Variants of a minibinder against a Terrabacteria group transposase

The starting design was a 70-residue minibinder whose two helices, joined by a short loop, lay along a helix of its target, a transposase from the Terrabacteria group. All structures and outcomes described here came from computational prediction, and none was tested experimentally.

Target sequence, possibly one domain of the protein: MHGRITVMSVRRKYPEELRERATRMAVEARREPERARGAIGRIAGELGVHPEALRTWVKKAEIDGGTRPGTTSQDAQRIRELEAENRELRRANEILRKASAYFALAELDRR

Starting binder sequence: SLSPEERRRRILQALLAALREVLRQSRELLAAVQEAEGMDPGHKRRLAQSFRDTIASLEGIEADVERMLA

Co-folded model of the target and the binder:
């Protein structure tokens, strides 16, 4: 018997309102020293969401809000855009290199 | 009615303009990588180097095309 419940039990289709409420409640509780301990487990149980999903949402919200070090969602998107632009420019470079070589060879053959 | 020589020259001039525009974009993006926040320093160095390598290659191609037009 496997007993692996974390693989297929992650809820990816929670209503956005529920996700936002759970995340806000957990982030607020974590700011209060007396309520921070166990906040993710407690609030996940109260709202019927998976604790690991709530943990992911809270981590992201705290990074985006500046209370936790890490790459924000905005920075991550910008990095992906820069990587895509790099790939496009490398492709353009290959095309332009081949075009230049064609004309260079044609010049020598025409002489 | 352009001669073959004039047509070739126009094509090379268009190629040079395209090279210069790609170079301009590449330099802007390199600066953006260098100023990016939240990027792992090792990743930033590798991506910036990839842009620098592309710029150096394009500059070489630009010089070659300029010589063909001289």
């Amino acid at each position: 018997m496997h007993g692996r419940i974390t693989v297929m039990s992650v809820r990816r289709k929670y209503p956005e309102e529920l996700r936002e409420r759970a995340t806000r409640m957990a982030v607020e509780a974590r700011r209060e020293p007396e309520r921070a301990r166990g906040a993710i487990g407690r609030i996940a149980g109260e709202l019927g969401v998976h604790p690991e999903a709530l943990r992911t949402w809270v981590k992201k919200a705290e990074i985006d809000g500046g209370t936790r070090p890490g790459t924000t969602s905005q920075d991550a998107q910008r990095i992906r855009e820069l990587e895509a632009e790099n790939r496009e420019l490398r492709r353009a470079n290959e095309i332009l290199r081949k075009a230049s070589a064609y004309f260079a060879l044609a010049e020598l053959d025409r002489r | 009615s352009l001669s073959p020589e004039e047509r070739r020259r126009r094509i090379l001039q268009a190629l040079l303009a395209a090279l210069r525009e790609v170079l301009r974009q590449s330099r802007e993006l390199l600066a953006a990588v260098q100023e990016a926040e939240g990027m792992d320093p090792g990743h930033k160095r590798r991506l910036a180097q990839s842009f620098r390598d592309t710029i150096a290659s394009l500059e070489g191609i630009e010089a070659d095309v300029e010589r063909m037009l001289a």

The binder's first helix presented a mostly nonpolar face. Its I11 and L12 rested on target F103, L15 on A99, L19 and V22 on L96, L29 on E85 and L89, and V33 on L82, while its R8 formed a salt bridge with target E107. In the binder's loop, the G38 backbone hydrogen-bonded to target T71, and M39 lay against target I79.

The second helix met a more polar stripe. Binder H43 hydrogen-bonded to target E83, S50 to N86, and S57 to N93 and R97. Around these bonds, binder L47 contacted target N86, F51 contacted N86 and L89, T54 and L58 met N93, I61 met R97, and M68 reached F103 and A104. Each candidate was made from, and compared with, the best design at that point, termed the baseline.

With L58->Y installed in the second helix, the binder was predicted to be far inferior. Leucine had rested against target N93, whereas the tyrosine candidate could not be placed on the target with confidence. A long, rigid aromatic side chain may not have fitted the space that leucine occupied. The starting design remained the baseline.

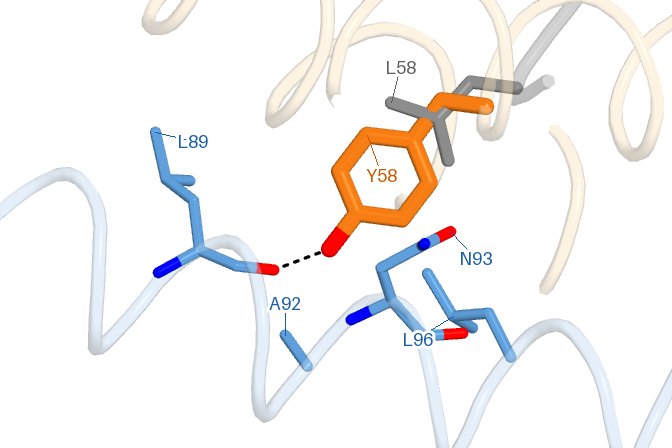
Binder L58->Y, with the old side chain in gray, the new one in orange, and target L89, A92, N93 and L96 in blue. Dashes in these pictures mark polar contacts in a single prediction; the discussion ignores those that don't recur across predictions.

Against the target, L15->A in the first helix made for a much worse predicted binder. Leucine had reached target A99, and with alanine no reliable binding arrangement emerged. Because a target alanine projects very little, the binder probably had to supply the bulk that filled the gap between the helices. Leucine was retained.

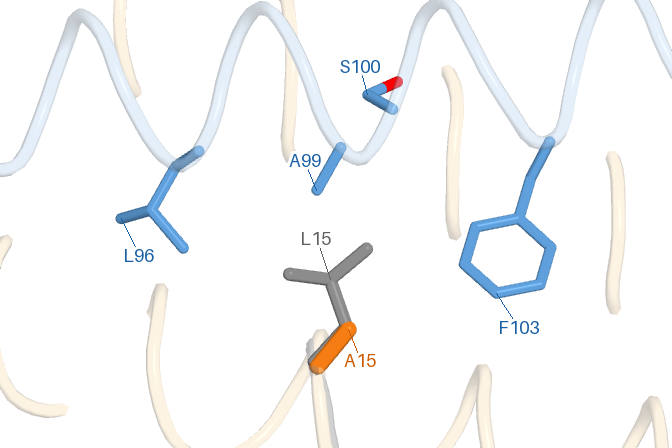
Binder L15->A, overlaid on the baseline pose, beside target L96, A99, S100 and F103.

Modelling Q25->R, also in the first helix, suggested better binding to the target. Glutamine had only grazed target L89, whereas arginine formed a salt bridge with target E85. Its length and positive charge suit a nearby glutamate, and this new pairing plausibly explained the gain. The candidate became the baseline.

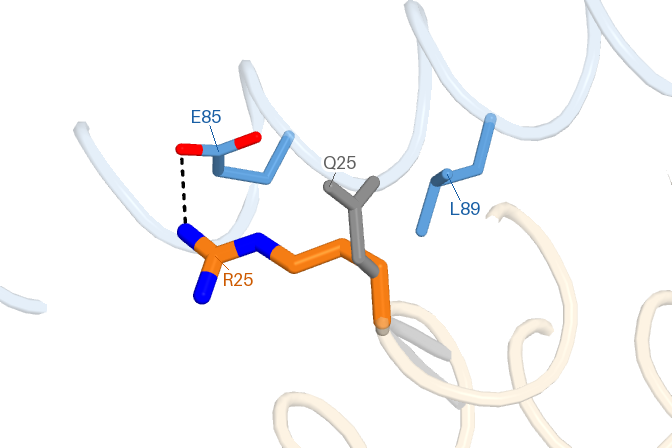
Binder Q25->R with target E85 and L89.

Together, R8->Y and L47->N were predicted to make the binder hold the target far less tightly. In the baseline, binder R8 had paired with target E107 and lain against F103 and the like-charged R110, while binder L47, in the second helix, had contacted target N86. The candidate's position on the target was uncertain. Tyrosine could not preserve the salt bridge and asparagine offered less nonpolar surface, but their effects could not be separated. Neither was kept.

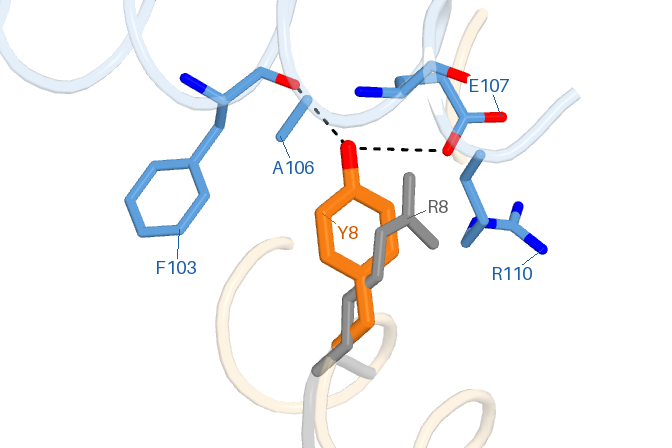
Binder R8->Y with target F103, A106, E107 and R110.

Computed binding after V22->M and G38->A was worse than that of the baseline. In the first helix, methionine kept valine's contacts with target A92 and L96 and added L89. In the loop, alanine preserved the backbone hydrogen bond to target T71 and added a contact with D75. Elsewhere, binder L15 gained target L96, while binder L29 lost target L89. Methionine may have displaced L29 there, but the contacts did not clearly explain the decline, and added contacts were evidently no guarantee of improvement. Both mutations were dropped.

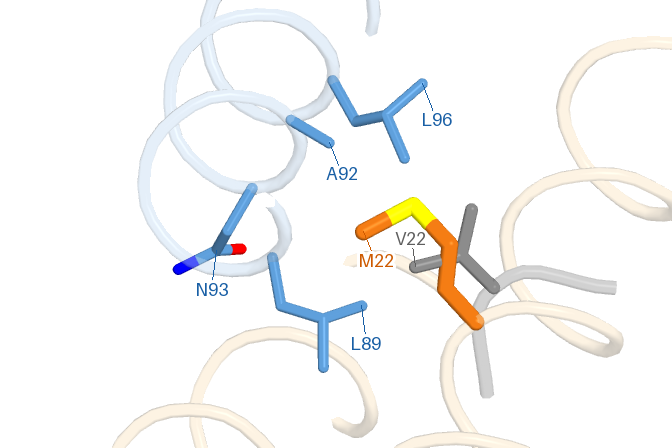
Binder V22->M with target L89, A92, N93 and L96.

With V22->L and S50->L installed, the candidate was expected to be a markedly inferior binder. Binder V22 had sat against target A92 and L96, and binder S50, in the second helix, had hydrogen-bonded to target N86. No dependable complex was obtained after the change. Leucine added bulk at both sites and removed the serine hydroxyl, so crowding or a lost hydrogen bond could have been responsible. The baseline was unchanged.

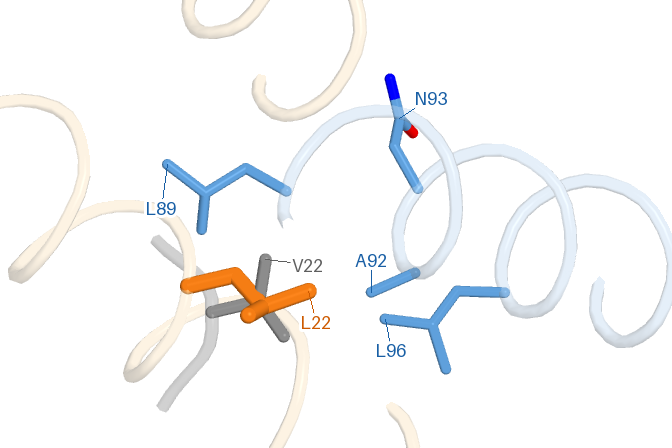
Binder V22->L with target L89, A92, N93 and L96.

The pair R8->I and D64->K made for a far worse binder in the prediction. Binder R8 had supplied the salt bridge to target E107, while D64, late in the second helix, had only brushed target S100. The candidate had no well-defined placement. Loss of the arginine was a plausible cause, as in the earlier pair containing R8->Y, although the charge reversal at binder position 64 may also have mattered. The pair was discarded.

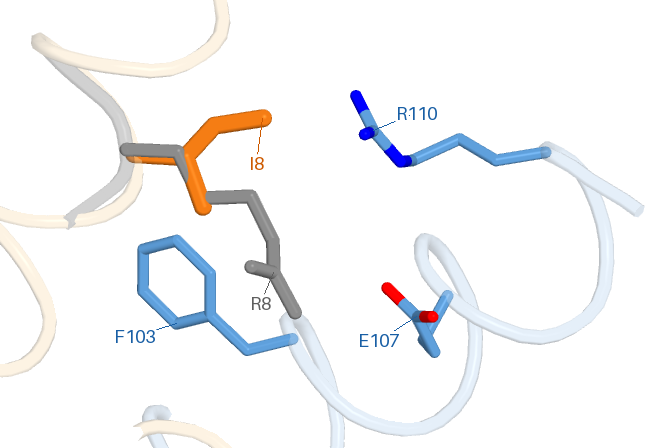
Binder R8->I, overlaid on the baseline pose, beside target F103, E107 and R110.

Evaluation of V33->I with D64->T suggested much poorer binding. Binder V33, near the end of the first helix, had nestled against target L82, and D64 had made only its glancing contact with target S100. The new contacts could not be assigned reliably. Isoleucine may have overfilled a snug site, or threonine, which is branched close to the backbone and lacks aspartate's charge, may have disturbed the second helix. Neither was carried forward.

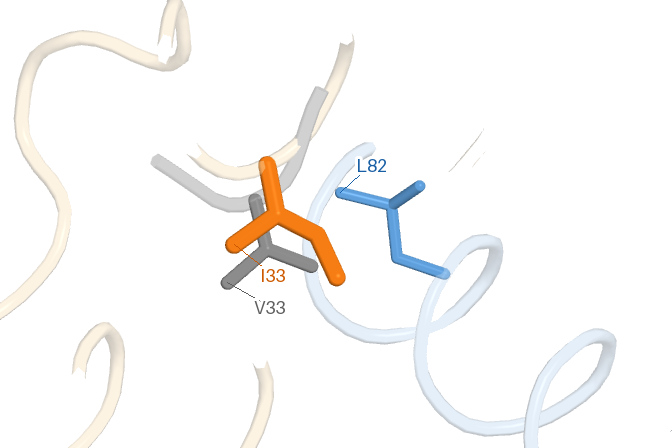
Binder V33->I with target L82.

By itself, G38->Q was predicted to make the binder grip the target much less tightly. The glycine backbone had hydrogen-bonded to target T71, whereas glutamine lost that bond and lay against target D75. Glycine permits backbone angles that other residues adopt poorly, and the loop may have needed that freedom. This reading also fitted the decline of the pair containing G38->A, in which the bond survived. Glycine stayed.

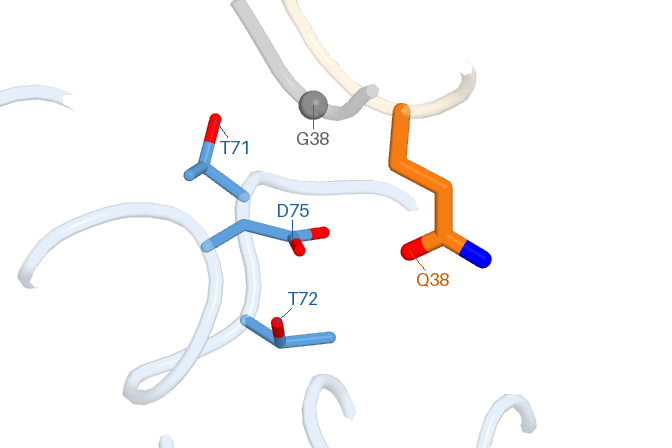
Binder G38->Q with target T71, T72 and D75.

Predicted binding after A36->G and F51->W fell far below that of the baseline. Binder A36, in the loop, had scarcely reached target L82, while F51, in the second helix, had covered target N86 and L89. The candidate could not be positioned with any certainty. The larger tryptophan ring may have crowded the interface, and an extra glycine may have loosened the loop. Both were set aside.

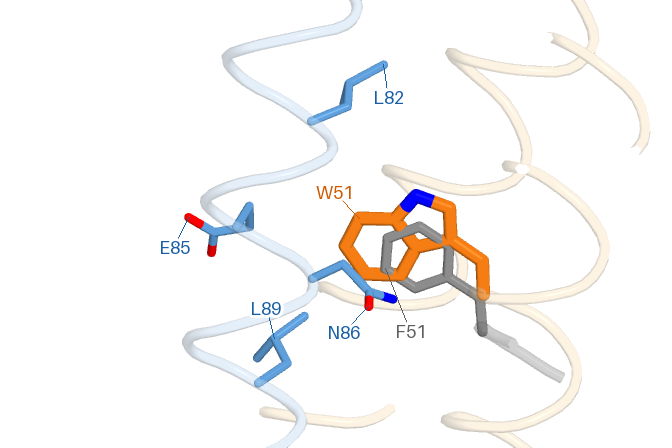
Binder F51->W with target L82, E85, N86 and L89.

Carrying L15->I and I61->F, the binder was modelled as greatly inferior. Binder L15 had contacted target A99, and I61, in the second helix, had lain against target L96 and R97. No trustworthy complex resulted. Both replacements were nonpolar, which pointed to shape as the problem, through altered branching, aromatic bulk or both. The baseline stood.

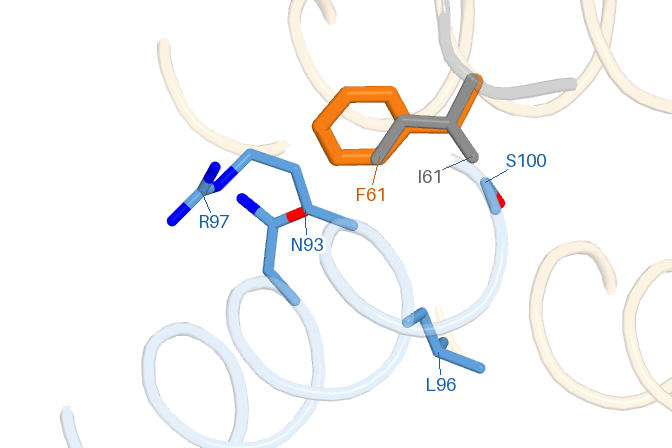
Binder I61->F with target N93, L96, R97 and S100.

Against the target, Q34->E made for an essentially unchanged predicted binder. Neither glutamine nor glutamate at this first-helix position kept a persistent contact with the target, so the added charge presumably had little to act on. The mutation was not adopted.

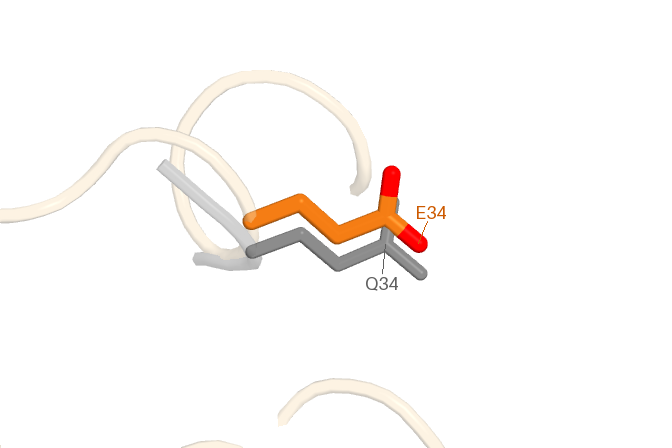
Binder Q34->E, with no target residue near enough to be drawn.

Modelling L15->I alone suggested poorer binding. The contact at this position shifted from target A99 to F103. Binder R25 gained target L89, but binder V22 lost target L96 and binder L29 lost target L89. Isoleucine branches nearer the backbone than leucine and may have altered the seating of the whole first helix. The loss was smaller than with I61->F also present, implying that the phenylalanine had done additional harm. Leucine was again retained.

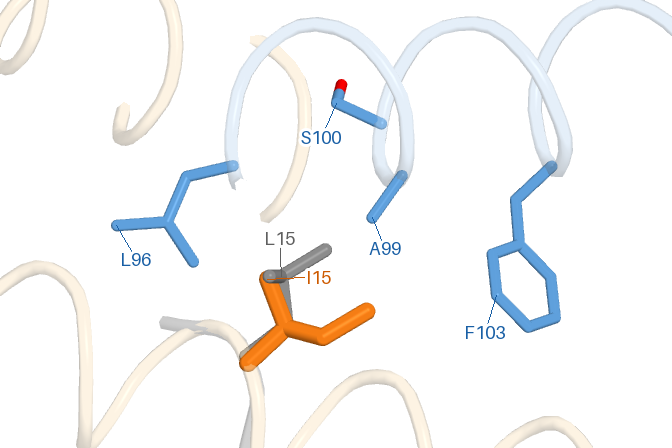
Binder L15->I with target L96, A99, S100 and F103.

The first-helix mutation I11->G was predicted to make the binder adhere more tightly. Isoleucine had pressed against target F103, which glycine hardly touched. However, binder L15 now reached target S100 and F103, while binder V22 lost target A92 and binder I61 lost target L96. Glycine usually destabilizes a helix, but removing the side chain here may have let L15 settle more fully against the target. This candidate, carrying R25 and G11, became the baseline.

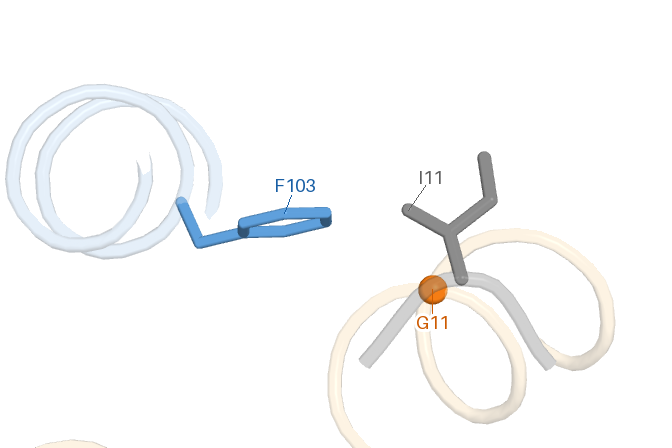
Binder I11->G with target F103.

Expected binding after L47->S was far worse than that of the new baseline. Leucine had spanned target L82 and N86, and the serine candidate found no convincing position on the target. A small polar side chain probably left this patch poorly covered, consistent with the loss seen for the pair containing L47->N. The mutation was rejected.

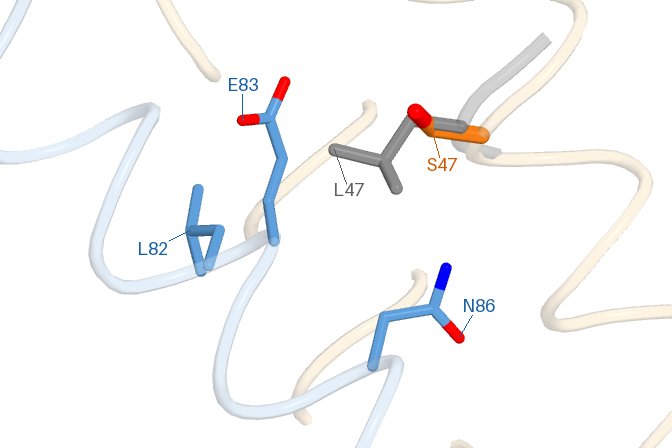
Binder L47->S with target L82, E83 and N86.

With V22->A and F51->V installed, the binder was predicted to be superior. Binder V22 had rested on target L96, whereas alanine only skimmed L89 and L96. Binder F51 had covered target N86 and L89, whereas valine made only light contact with N86. Elsewhere, binder L15 gained target L96, R25 gained target L89 and L29 gained target L82, although binder T54 lost target L89. The smaller side chains may have allowed their neighbours to approach more closely, but neither mutation could be credited separately. Both were kept.

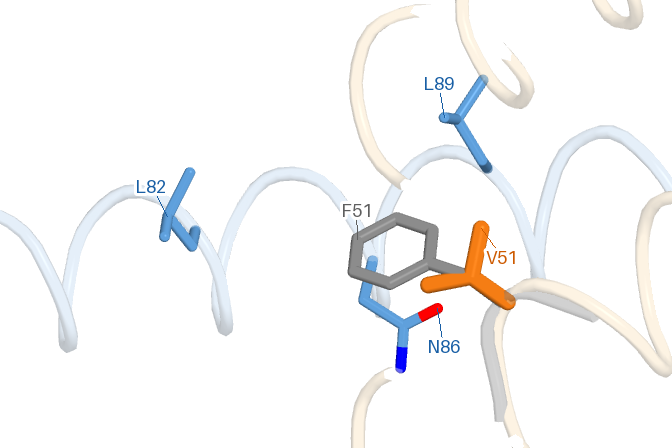
Binder F51->V with target L82, N86 and L89.

The best design overall combined I11->G, V22->A, Q25->R and F51->V. It was predicted to bind far better than the starting design, and its interface was modelled with confidence.

Final binder sequence: SLSPEERRRRGLQALLAALREALRRSRELLAAVQEAEGMDPGHKRRLAQSVRDTIASLEGIEADVERMLA

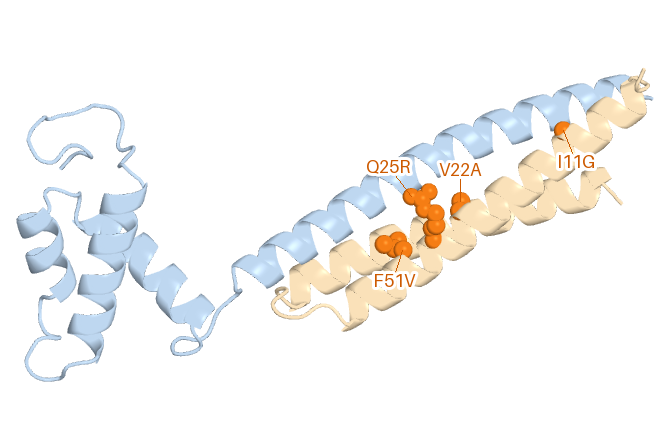
The whole final complex, with the target in pale blue, the binder in pale orange and the side chains that differ from the start as orange spheres.

Overall, the predictions favored a nonpolar first-helix face supported by complementary charges. Leucine was preferred to alanine or isoleucine at binder position 15, where it ultimately contacted target L96, A99, S100 and F103. Binder L12, L19, L29 and V33 extended that face from target F103 to L82. Arginine at binder position 25 paired with target E85 and E88, while binder R8 paired with target E107 and binder E5 with target R110.

In the binder's loop and second helix, the predictions favored glycine at position 38, beside target T71, and leucine at position 47, against target N86. Aliphatic L58 and I61 suited target N93 and R97. Polar H43, S50 and S57 of the binder supplied hydrogen bonds to target E83, N86, N93 and R97, and binder M39, T54 and M68 added packing, although none of these was varied alone.

The predictions also favored less bulk at binder position 11 and, jointly, at 22 and 51. They disfavored the aromatic replacements tried at binder positions 58 and 61, shortening or rebranching L15, a small polar residue at 47 and glutamine at 38. Replacing binder R8, S50 or D64, or enlarging positions 22, 33 or 51, also appeared unfavorable, though only on the evidence of paired mutations.